# Reading the interface between a minibinder and a universal stress protein

Near the end of one target helix sits a leucine whose oily side chain is within reach of a partner. It is the landmark of a site on a universal stress protein from Actinomycetes, where a helical surface lies beside the edge of a β-sheet.

Target sequence: MAVVVGFIPTPVGFDALDTARAQAESRGGPLIVLNVVHSNDEDDPRHASDGDLDAAADRLRGSAVRVDIRQETSDEDISDVLLDTVEKEKAELLVIGLRRERDVARHLLGITPQKLLLSAPCDVLVV

Starting minibinder, 64 residues: SIVTKFKKFRLKGLTDKQKAEERPVLEILAAKLKELIGPDANPEHEIFETKEGLLVLRVTWLQN

Backbone model:
Amino acid sequence: MAVVVGFIPTPVGFDALDTARAQAESRGGPLIVLNVVHSNDEDDPRHASDGDLDAAADRLRGSAVRVDIRQETSDEDISDVLLDTVEKEKAELLVIGLRRERDVARHLLGITPQKLLLSAPCDVLVV
Amino acid sequence: SIVTKFKKFRLKGLTDKQKAEERPVLEILAAKLKELIGPDANPEHEIFETKEGLLVLRVTWLQN
């Protein structure tokens, strides 16, 4: 079944792609890669350039499942866009990468991760 | 009606030392999540490790 990964163009974001692909392959796919861009924030470091999207596609080349890479521009909260995608794709897993490798659980204490954890209709895997 | 709702949260990439350090923080996260869920839903949590080495926080509660 489907796996959704929230993608940001950082080292942890690229590592999350590998983890999400492995999960999707074990579940029979597809893998949905979603990068969300706020229409009012041109300098958001979470914004993937065309080069970043190409790099993500290259990293996932040869996957045993269908891979669908999307960038969505939205005025909505990023978590709401991710959750909408999870619902639409009927995903059984949402994968997210967090910035702080040594403080993974502490990063989850932020309001945005808590909203995702409670609102998701599926399991959440934090890389 | 009363429905038990189940959520799993999994952490990947942790060493044994990191897992031991993360457990107290997951307890704090569980407490915060339970506060948001509310006492009327009787939230419960469990923290455990899978055979694959993932550290898991599981939170369950009753949905109206």
């Amino acid at each position: 079944m489907a796996v959704v990964v929230g993608f940001i163009p950082t080292p942890v974001g690229f590592d999350a792609l590998d983890t999400a692909r492995a999960q999707a392959e074990s579940r029979g796919g597809p893998l949905i890669v979603l990068n969300v861009v706020h229409s009012n924030d041109e300098d958001d470091p979470r914004h993937a350039s065309d080069g970043d999207l190409d790099a993500a596609a290259d990293r996932l080349r040869g996957s045993a499942v269908r891979v669908d890479i999307r960038q969505e521009t939205s005025d909505e909260d990023i978590s709401d866009v991710l959750l909408d995608t999870v619902e639409k794709e009927k995903a059984e897993l949402l994968v997210i990468g967090l910035r702080r490798e040594r403080d993974v659980a502490r990063h989850l204490l932020g309001i945005t991760p808590q909203k995702l954890l409670l609102s998701a209709p599926c399991d959440v895997l934090v890389v | 009606s009363i429905v038990t709702k189940f959520k799993k949260f999994r952490l990947k990439g942790l060493t044994d030392k990191q897992k031991a350090e993360e457990r107290p923080v997951l307890e704090i996260l569980a407490a915060k999540l339970k506060e948001l869920i509310g006492p009327d839903a009787n939230p419960e949590h469990e923290i455990f490790e899978t055979k694959e080495g993932l550290l898991v926080l599981r939170v369950t509660w009753l949905q109206n």

At the start, the binder's first strand pairs with target Val124 and Val126, while its helix lies across the target from Val104 to that leucine, Leu118. All structures and effects on binding here are computed predictions, not measurements. Each trial mutates the binder and is compared with the incumbent, the best design so far.

## Trial 1: Phe9His, Glu22Asp and Leu29Phe

Carrying Phe9His, Glu22Asp and Leu29Phe, the binder is predicted to attach less firmly. Beforehand, Phe9 touches target Leu117, Glu22 hydrogen-bonds to the backbone of target Val104 and Ala105, and Leu29 sits among target Leu108, Leu109, Gln114 and Leu117. The variant cannot be placed reliably, and no single mutation can be blamed. The start remains the incumbent.

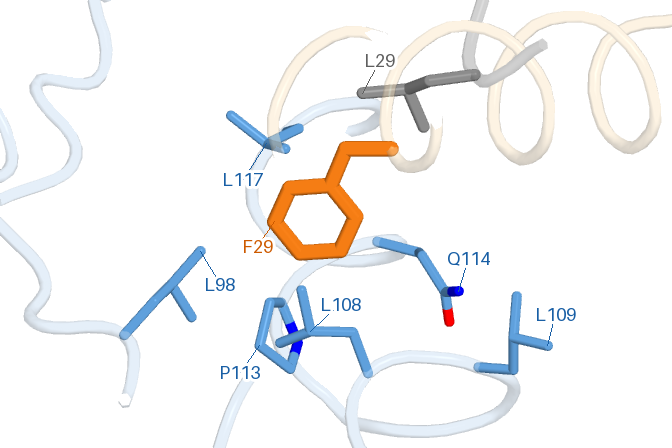
Leu29Phe, with the old side chain gray, the new one orange, and target residues including Leu108, Leu109, Gln114 and Leu117 blue. Throughout, dashed lines are the polar contacts of just the one model drawn; a bond that most other predictions lack is treated as absent in the text.

## Trial 2: Arg10Ile

With Arg10Ile, the complex is predicted to form far more readily, and this variant becomes the incumbent. Isoleucine keeps arginine's contact with target Leu125 and its backbone pairing with Val126, and adds pairing with Val124. Elsewhere, binder Lys7 gains a hydrogen bond to the backbone of target Leu118, while binder Ile37 and Trp61 leave that leucine. A nonpolar, β-branched residue plausibly suits both the strand and its oily neighbor.

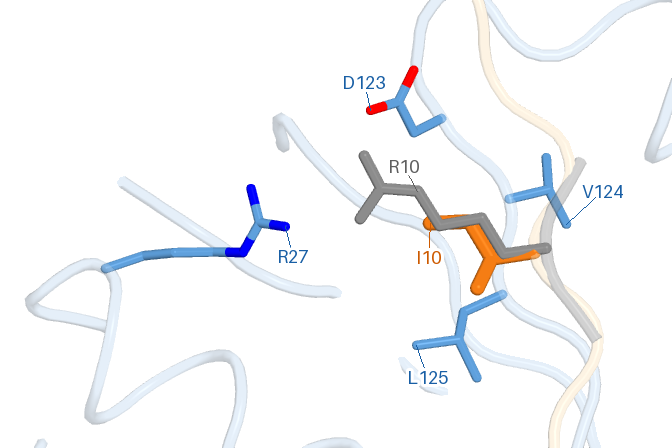
Arg10Ile beside target Asp123, Val124 and Leu125.

## Trial 3: Ile28Leu

Ile28Leu, in the binder's helix, is predicted to disfavor binding and is dropped. Isoleucine rests against target Leu109, whereas leucine only grazes it. The two are isomers, so the difference probably lies in where the side chain branches.

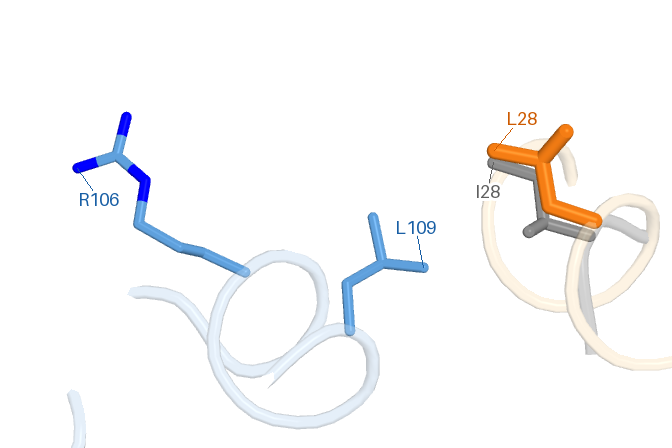
Ile28Leu near target Arg106 and Leu109.

## Trial 4: Lys7Met

Carrying Lys7Met, the binder is expected to hold far less firmly, so lysine stays. Lys7 hydrogen-bonds to the backbone of target Leu117, Leu118 and Ala120, where a helix ends. Carbonyl oxygens at a helix end lack their usual partners, and a positive amine is well suited to cap them. Methionine offers only nonpolar contact with Leu118, and the binder shifts position, probably because the cap is lost.

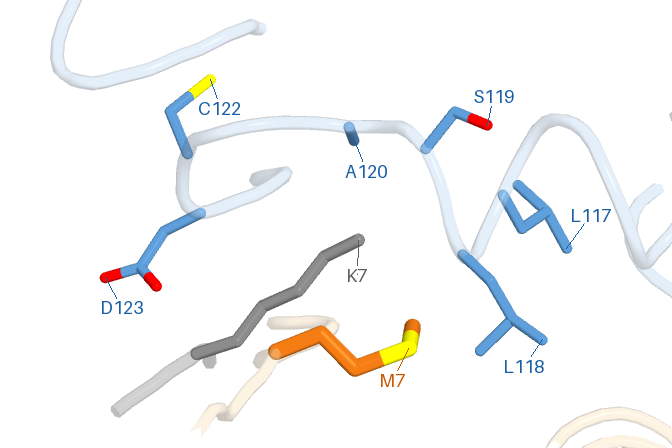
Lys7Met beside target Leu117, Leu118, Ser119 and Ala120.

## Trial 5: Ile10Val

After Ile10Val, the modelled complex forms far less readily, and isoleucine is retained. Valine preserves the backbone pairing with target Val124 and Val126 and still touches Leu125, so the contacts do not explain the large loss. Being a carbon smaller, it may bury less nonpolar surface.

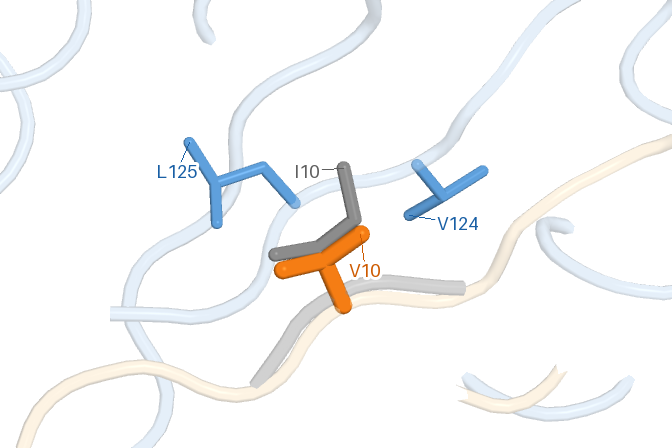
Ile10Val with target Val124 and Leu125.

## Trial 6: Ile28Val

Ile28Val has a roughly neutral influence on predicted binding, and the incumbent stands. Contact with target Leu109 becomes marginal, while binder Lys12 gains a backbone hydrogen bond to target Arg100. Leucine loosens the same contact and fares worse, so contact with Leu109 cannot alone explain this position.

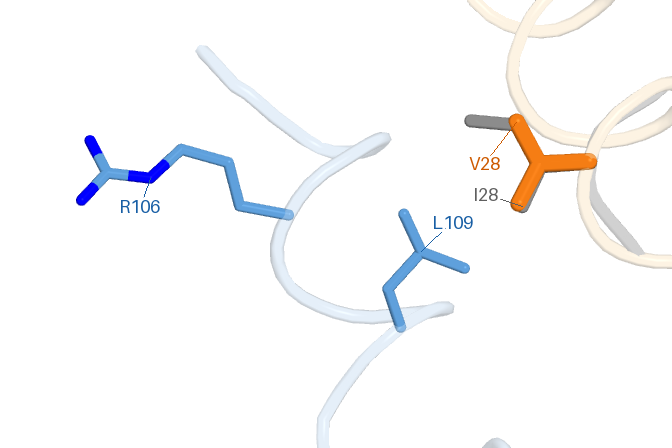
Ile28Val near target Arg106 and Leu109.

## Trial 7: Lys7Leu

With Lys7Leu in place, the binder is predicted to attach far less firmly, and the mutation is dropped. No dependable bound arrangement emerges. Like methionine, leucine has no amine to offer the backbone of target Leu117, Leu118 and Ala120, which supports the inference that lysine's hydrogen bonds matter.

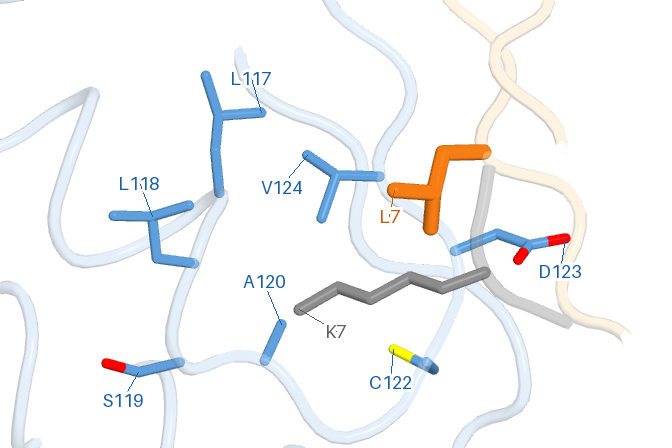
Lys7Leu, laid onto the earlier design's pose, near target Leu117, Leu118 and Ala120.

## Trial 8: Glu22Leu

Upon Glu22Leu, the complex is expected to form more readily, making this the incumbent. Glutamate by now simply rests against target Ala105; leucine covers both Val104 and Ala105. Binder Gln18 also reaches Val104, and binder Lys12 gains a backbone hydrogen bond to target Arg100, although binder Leu11 and Leu36 lose contacts. This nonpolar patch probably prefers hydrocarbon to a carboxylate, which is costly to take out of water.

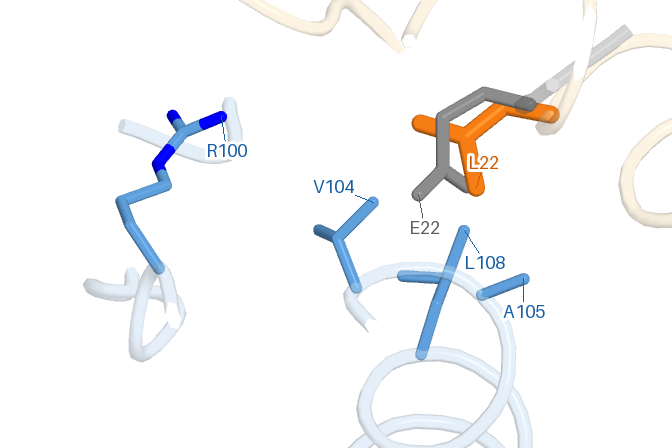
Glu22Leu with target Arg100, Val104, Ala105 and Leu108.

## Trial 9: Lys32Phe

Lys32Phe, further along the binder's helix, is computed to disfavor binding and is not kept. Lysine lies against target Gln114 and Leu118, but the ring retains only Leu118, and binder Leu29 loses target Leu109. A flexible chain with a polar tip may fit this mixed surface better than a rigid ring.

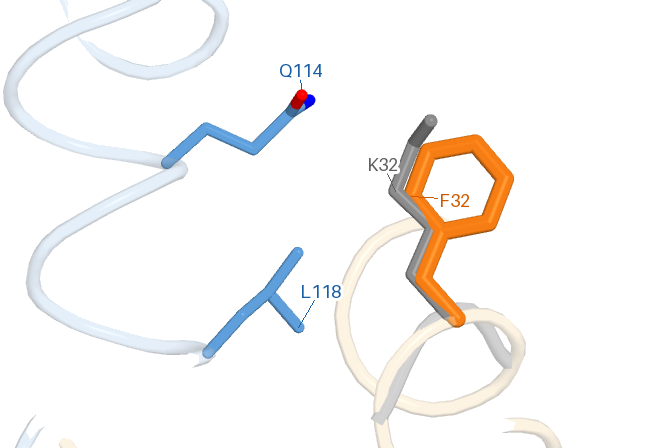
Lys32Phe beside target Gln114 and Leu118.

## Trial 10: Leu14Phe

Carrying Leu14Phe, the binder is predicted to attach more firmly, and the mutation is carried forward. From its loop, leucine merely brushes target Arg100, whereas phenylalanine settles against target Leu98, Arg100, Val126 and Val127. The larger ring seems to fill space that leucine leaves open, outweighing contacts lost elsewhere with target Thr19, Ala105 and Leu109.

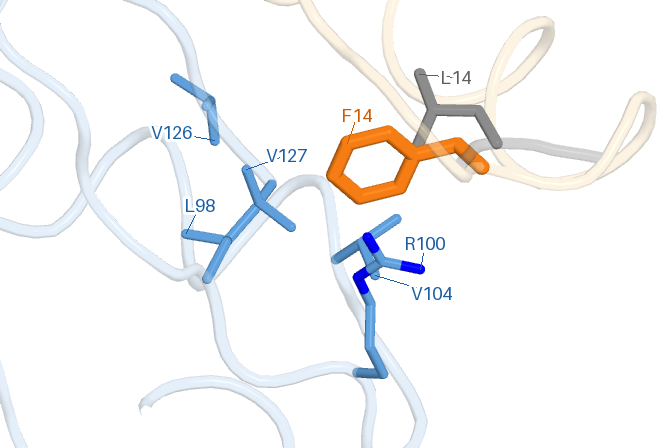
Leu14Phe among target Leu98, Arg100, Val126 and Val127.

## Trial 11: Leu36Lys

With Leu36Lys, the modelled complex forms about as readily, so leucine stays. Leucine hardly reaches target Leu118, while lysine hydrogen-bonds to its backbone and to target Ser119. Such bonds may do little more than replace those that both partners already make with water.

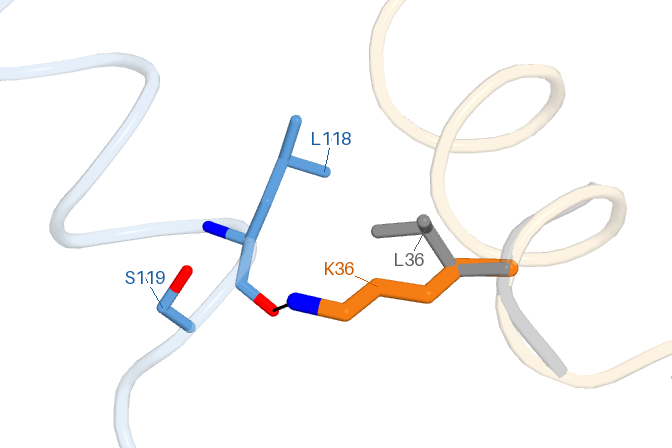
Leu36Lys near target Leu118 and Ser119.

## Trial 12: Ile10Leu

Ile10Leu, in the pairing strand, is predicted to be about neutral for binding, leaving the incumbent unchanged. Leucine keeps the backbone bonds to target Val124 and Val126 and the contact with Leu125, though binder Ile28 loses target Leu109. Since leucine is tolerated and valine is costly, sufficient nonpolar bulk appears to matter more here than β-branching.

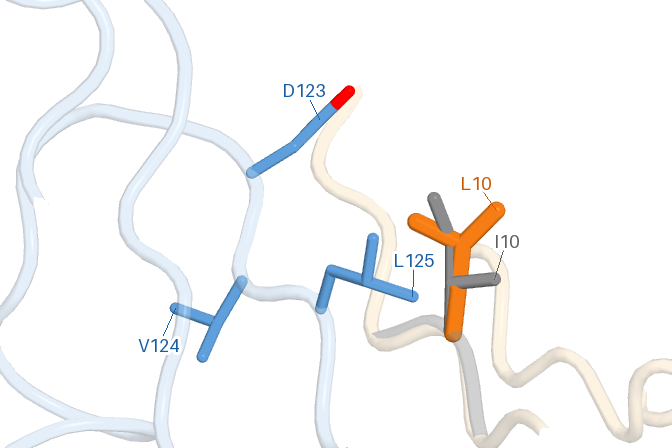
Ile10Leu beside target Asp123, Val124 and Leu125.

## Trial 13: Val25Phe

Bearing Val25Phe, the binder is expected to hold less firmly, and valine is retained. Valine nestles among target Ala105, Leu108 and Leu109. Phenylalanine misses Leu108, and nearby binder Ile28 and Leu29 also lose contacts, despite gains elsewhere. The ring may be too bulky to let this stretch of helix sit close.

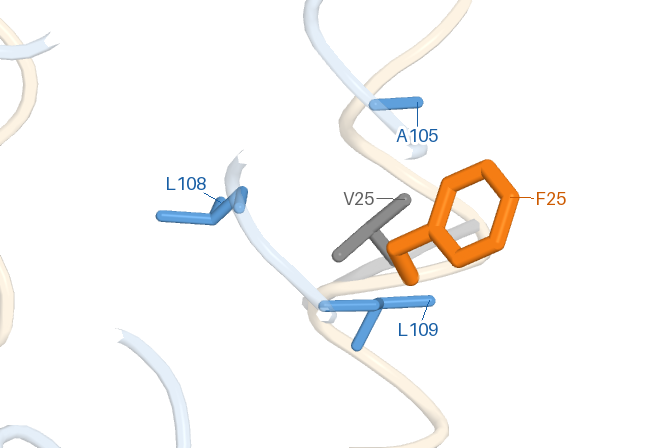
Val25Phe with target Ala105, Leu108 and Leu109.

## Trial 14: His45Tyr

After His45Tyr, the complex is predicted to form about as readily, and the incumbent stands. Neither side chain, on the binder's second strand, makes lasting contact with the target, which probably explains the indifference.

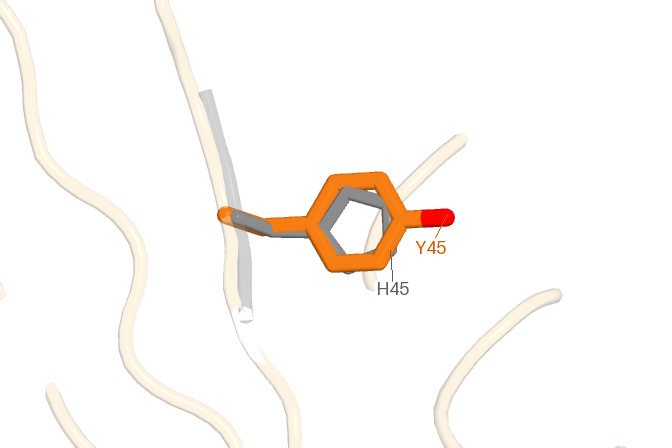
His45Tyr, with no target residue close enough to be drawn.

## Trial 15: Gly13Gln

Gly13Gln, in the loop after the binder's first strand, has little influence on computed binding and is not adopted. Both residues hydrogen-bond to target Arg100 through their backbone, so the added side chain seems to contribute little. Binder Leu29 regains target Leu109 without evident benefit.

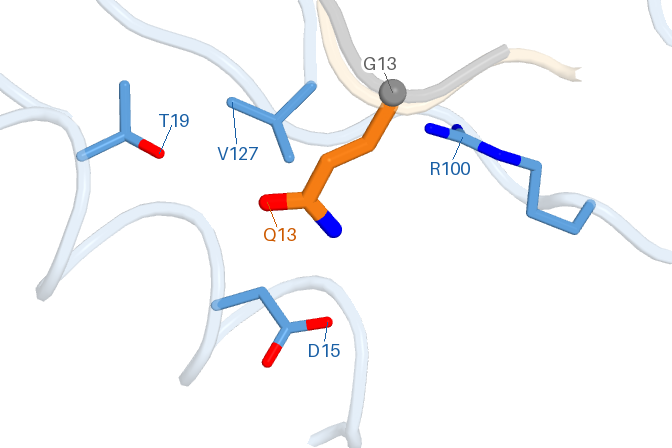
Gly13Gln near target Asp15, Thr19, Arg100 and Val127.

## Trial 16: Phe6Thr, Phe9Ile and Leu11Met

Carrying Phe6Thr, Phe9Ile and Leu11Met, the binder is predicted to attach more firmly, and all three enter the incumbent. Thr6 grazes target Asp123, where phenylalanine makes no consistent contact, and Ile9 inherits the contact with target Leu117. Met11 presses against target Leu108 and Val126, which leucine only skims, and binder Leu33 gains target Leu118. Methionine's reach is a plausible contributor, but no variant separates the three mutations.

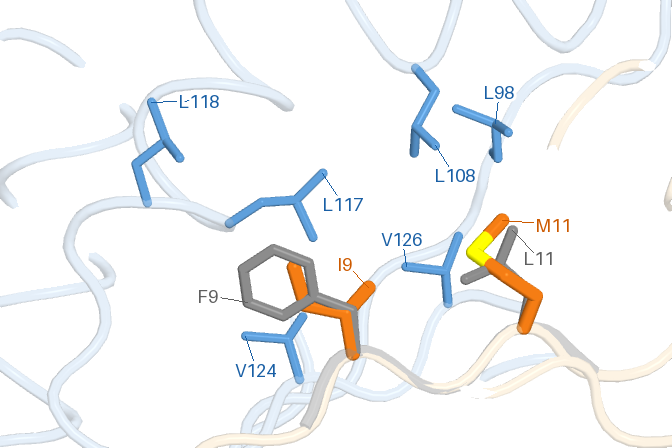
Phe9Ile and Leu11Met with target residues including Leu108, Leu117, Val124 and Val126.

## Trial 17: Lys8His, Gly13Glu and Leu29Phe

With Lys8His, Gly13Glu and Leu29Phe, the complex is expected to form about as readily, and none is kept. His8 trades a salt bridge with target Asp123 for a hydrogen bond, and the backbone bonds at binder positions 8 and 13 persist. Phe29 makes fuller contact than leucine with target Leu108, Leu109, Gln114, Leu117 and Leu118. Gains and losses may cancel, or each may be small. The ring at position 29, also present in trial 1, is tolerated in this setting.

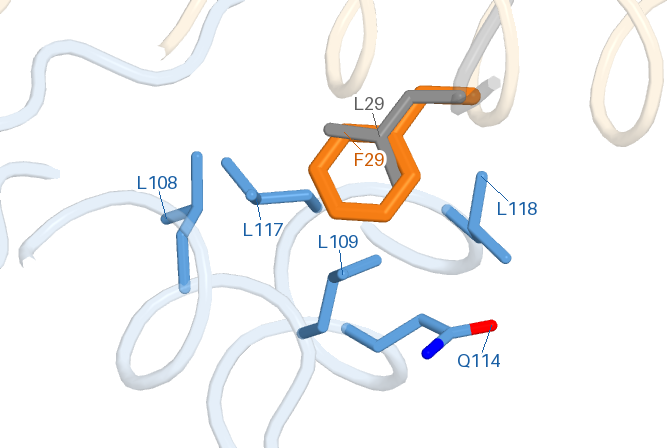
Leu29Phe among target Leu108, Leu109, Gln114, Leu117 and Leu118.

## Trial 18: Lys8Leu, Ile10Phe and Ile28Lys

Together, Lys8Leu, Ile10Phe and Ile28Lys have a roughly neutral influence on predicted binding, so the incumbent stays. Leu8 gives up the salt bridge with target Asp123 but keeps its backbone bonds. Phe10 preserves the strand pairing and the contact with target Leu125, while Lys28 lets go of target Leu109. The salt bridge and the Leu109 contact look dispensable, although new contacts from binder Phe14, Leu29 and Leu36 could be compensating.

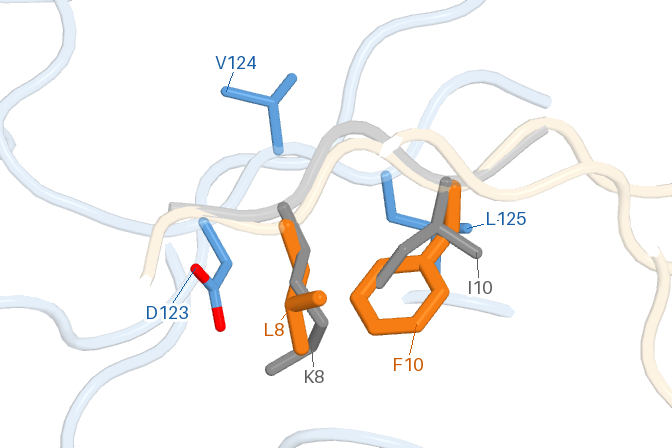
Ile10Phe and Lys8Leu beside target Asp123, Val124 and Leu125.

## Trial 19: Leu22Phe

Carrying Leu22Phe, the binder is predicted to attach with about equal firmness, and leucine stays. In the incumbent, Leu22 touches target Val104 and Leu108; phenylalanine adds target Leu98 and Ala105. The wider contact brings no clear gain, perhaps because leucine already covers the useful part of the patch.

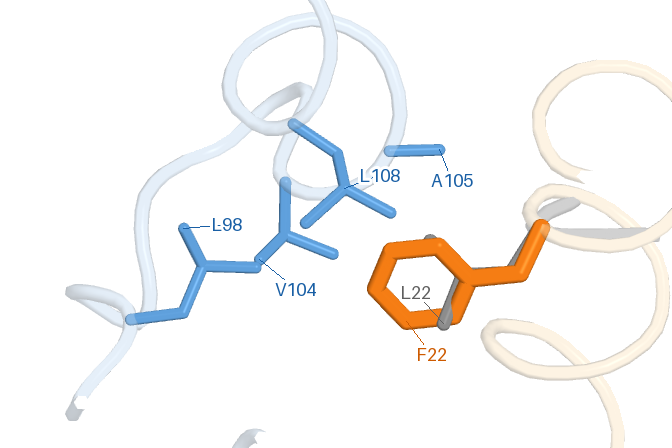
Leu22Phe with target Leu98, Val104, Ala105 and Leu108.

## The resulting design and what the target wants

The best design overall is the incumbent from trial 16, predicted to bind far better than the start. It carries Phe6Thr, Phe9Ile, Arg10Ile, Leu11Met, Leu14Phe and Glu22Leu.

Final sequence: SIVTKTKKIIMKGFTDKQKAELRPVLEILAAKLKELIGPDANPEHEIFETKEGLLVLRVTWLQN

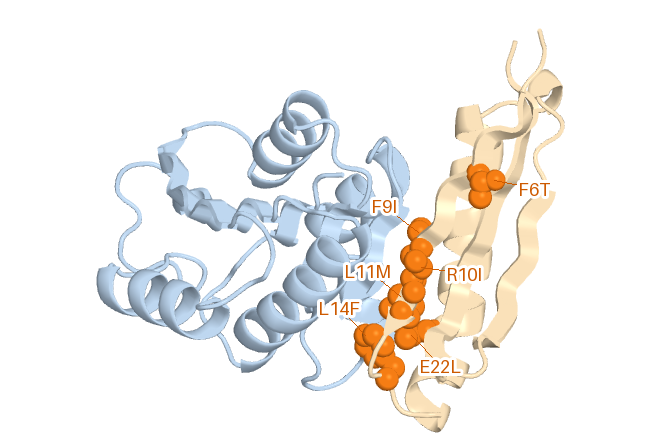
The whole final complex, with the target pale blue, the binder pale orange and the side chains that differ from the start as orange spheres.

The predictions favor a binder strand that pairs with target Val124 and Val126, with lysine at binder position 7 to cap the neighboring target helix. At binder position 10 they favor isoleucine or leucine against target Leu125, and at 14 a phenylalanine reaching target Leu98, Arg100, Val126 and Val127. Binder Thr6, Ile9 and Met11 are favored as a set.

Along the binder's helix, the predictions favor leucine or phenylalanine at 22, a compact valine at 25, isoleucine or valine at 28, and lysine at 32. Binder positions 13, 36 and 45 accept the mutations tried, and extra contacts alone do not ensure stronger predicted binding. The choices to avoid are methionine or leucine at 7, arginine or valine at 10, glutamate at 22, leucine at 28, and phenylalanine at 25 or 32.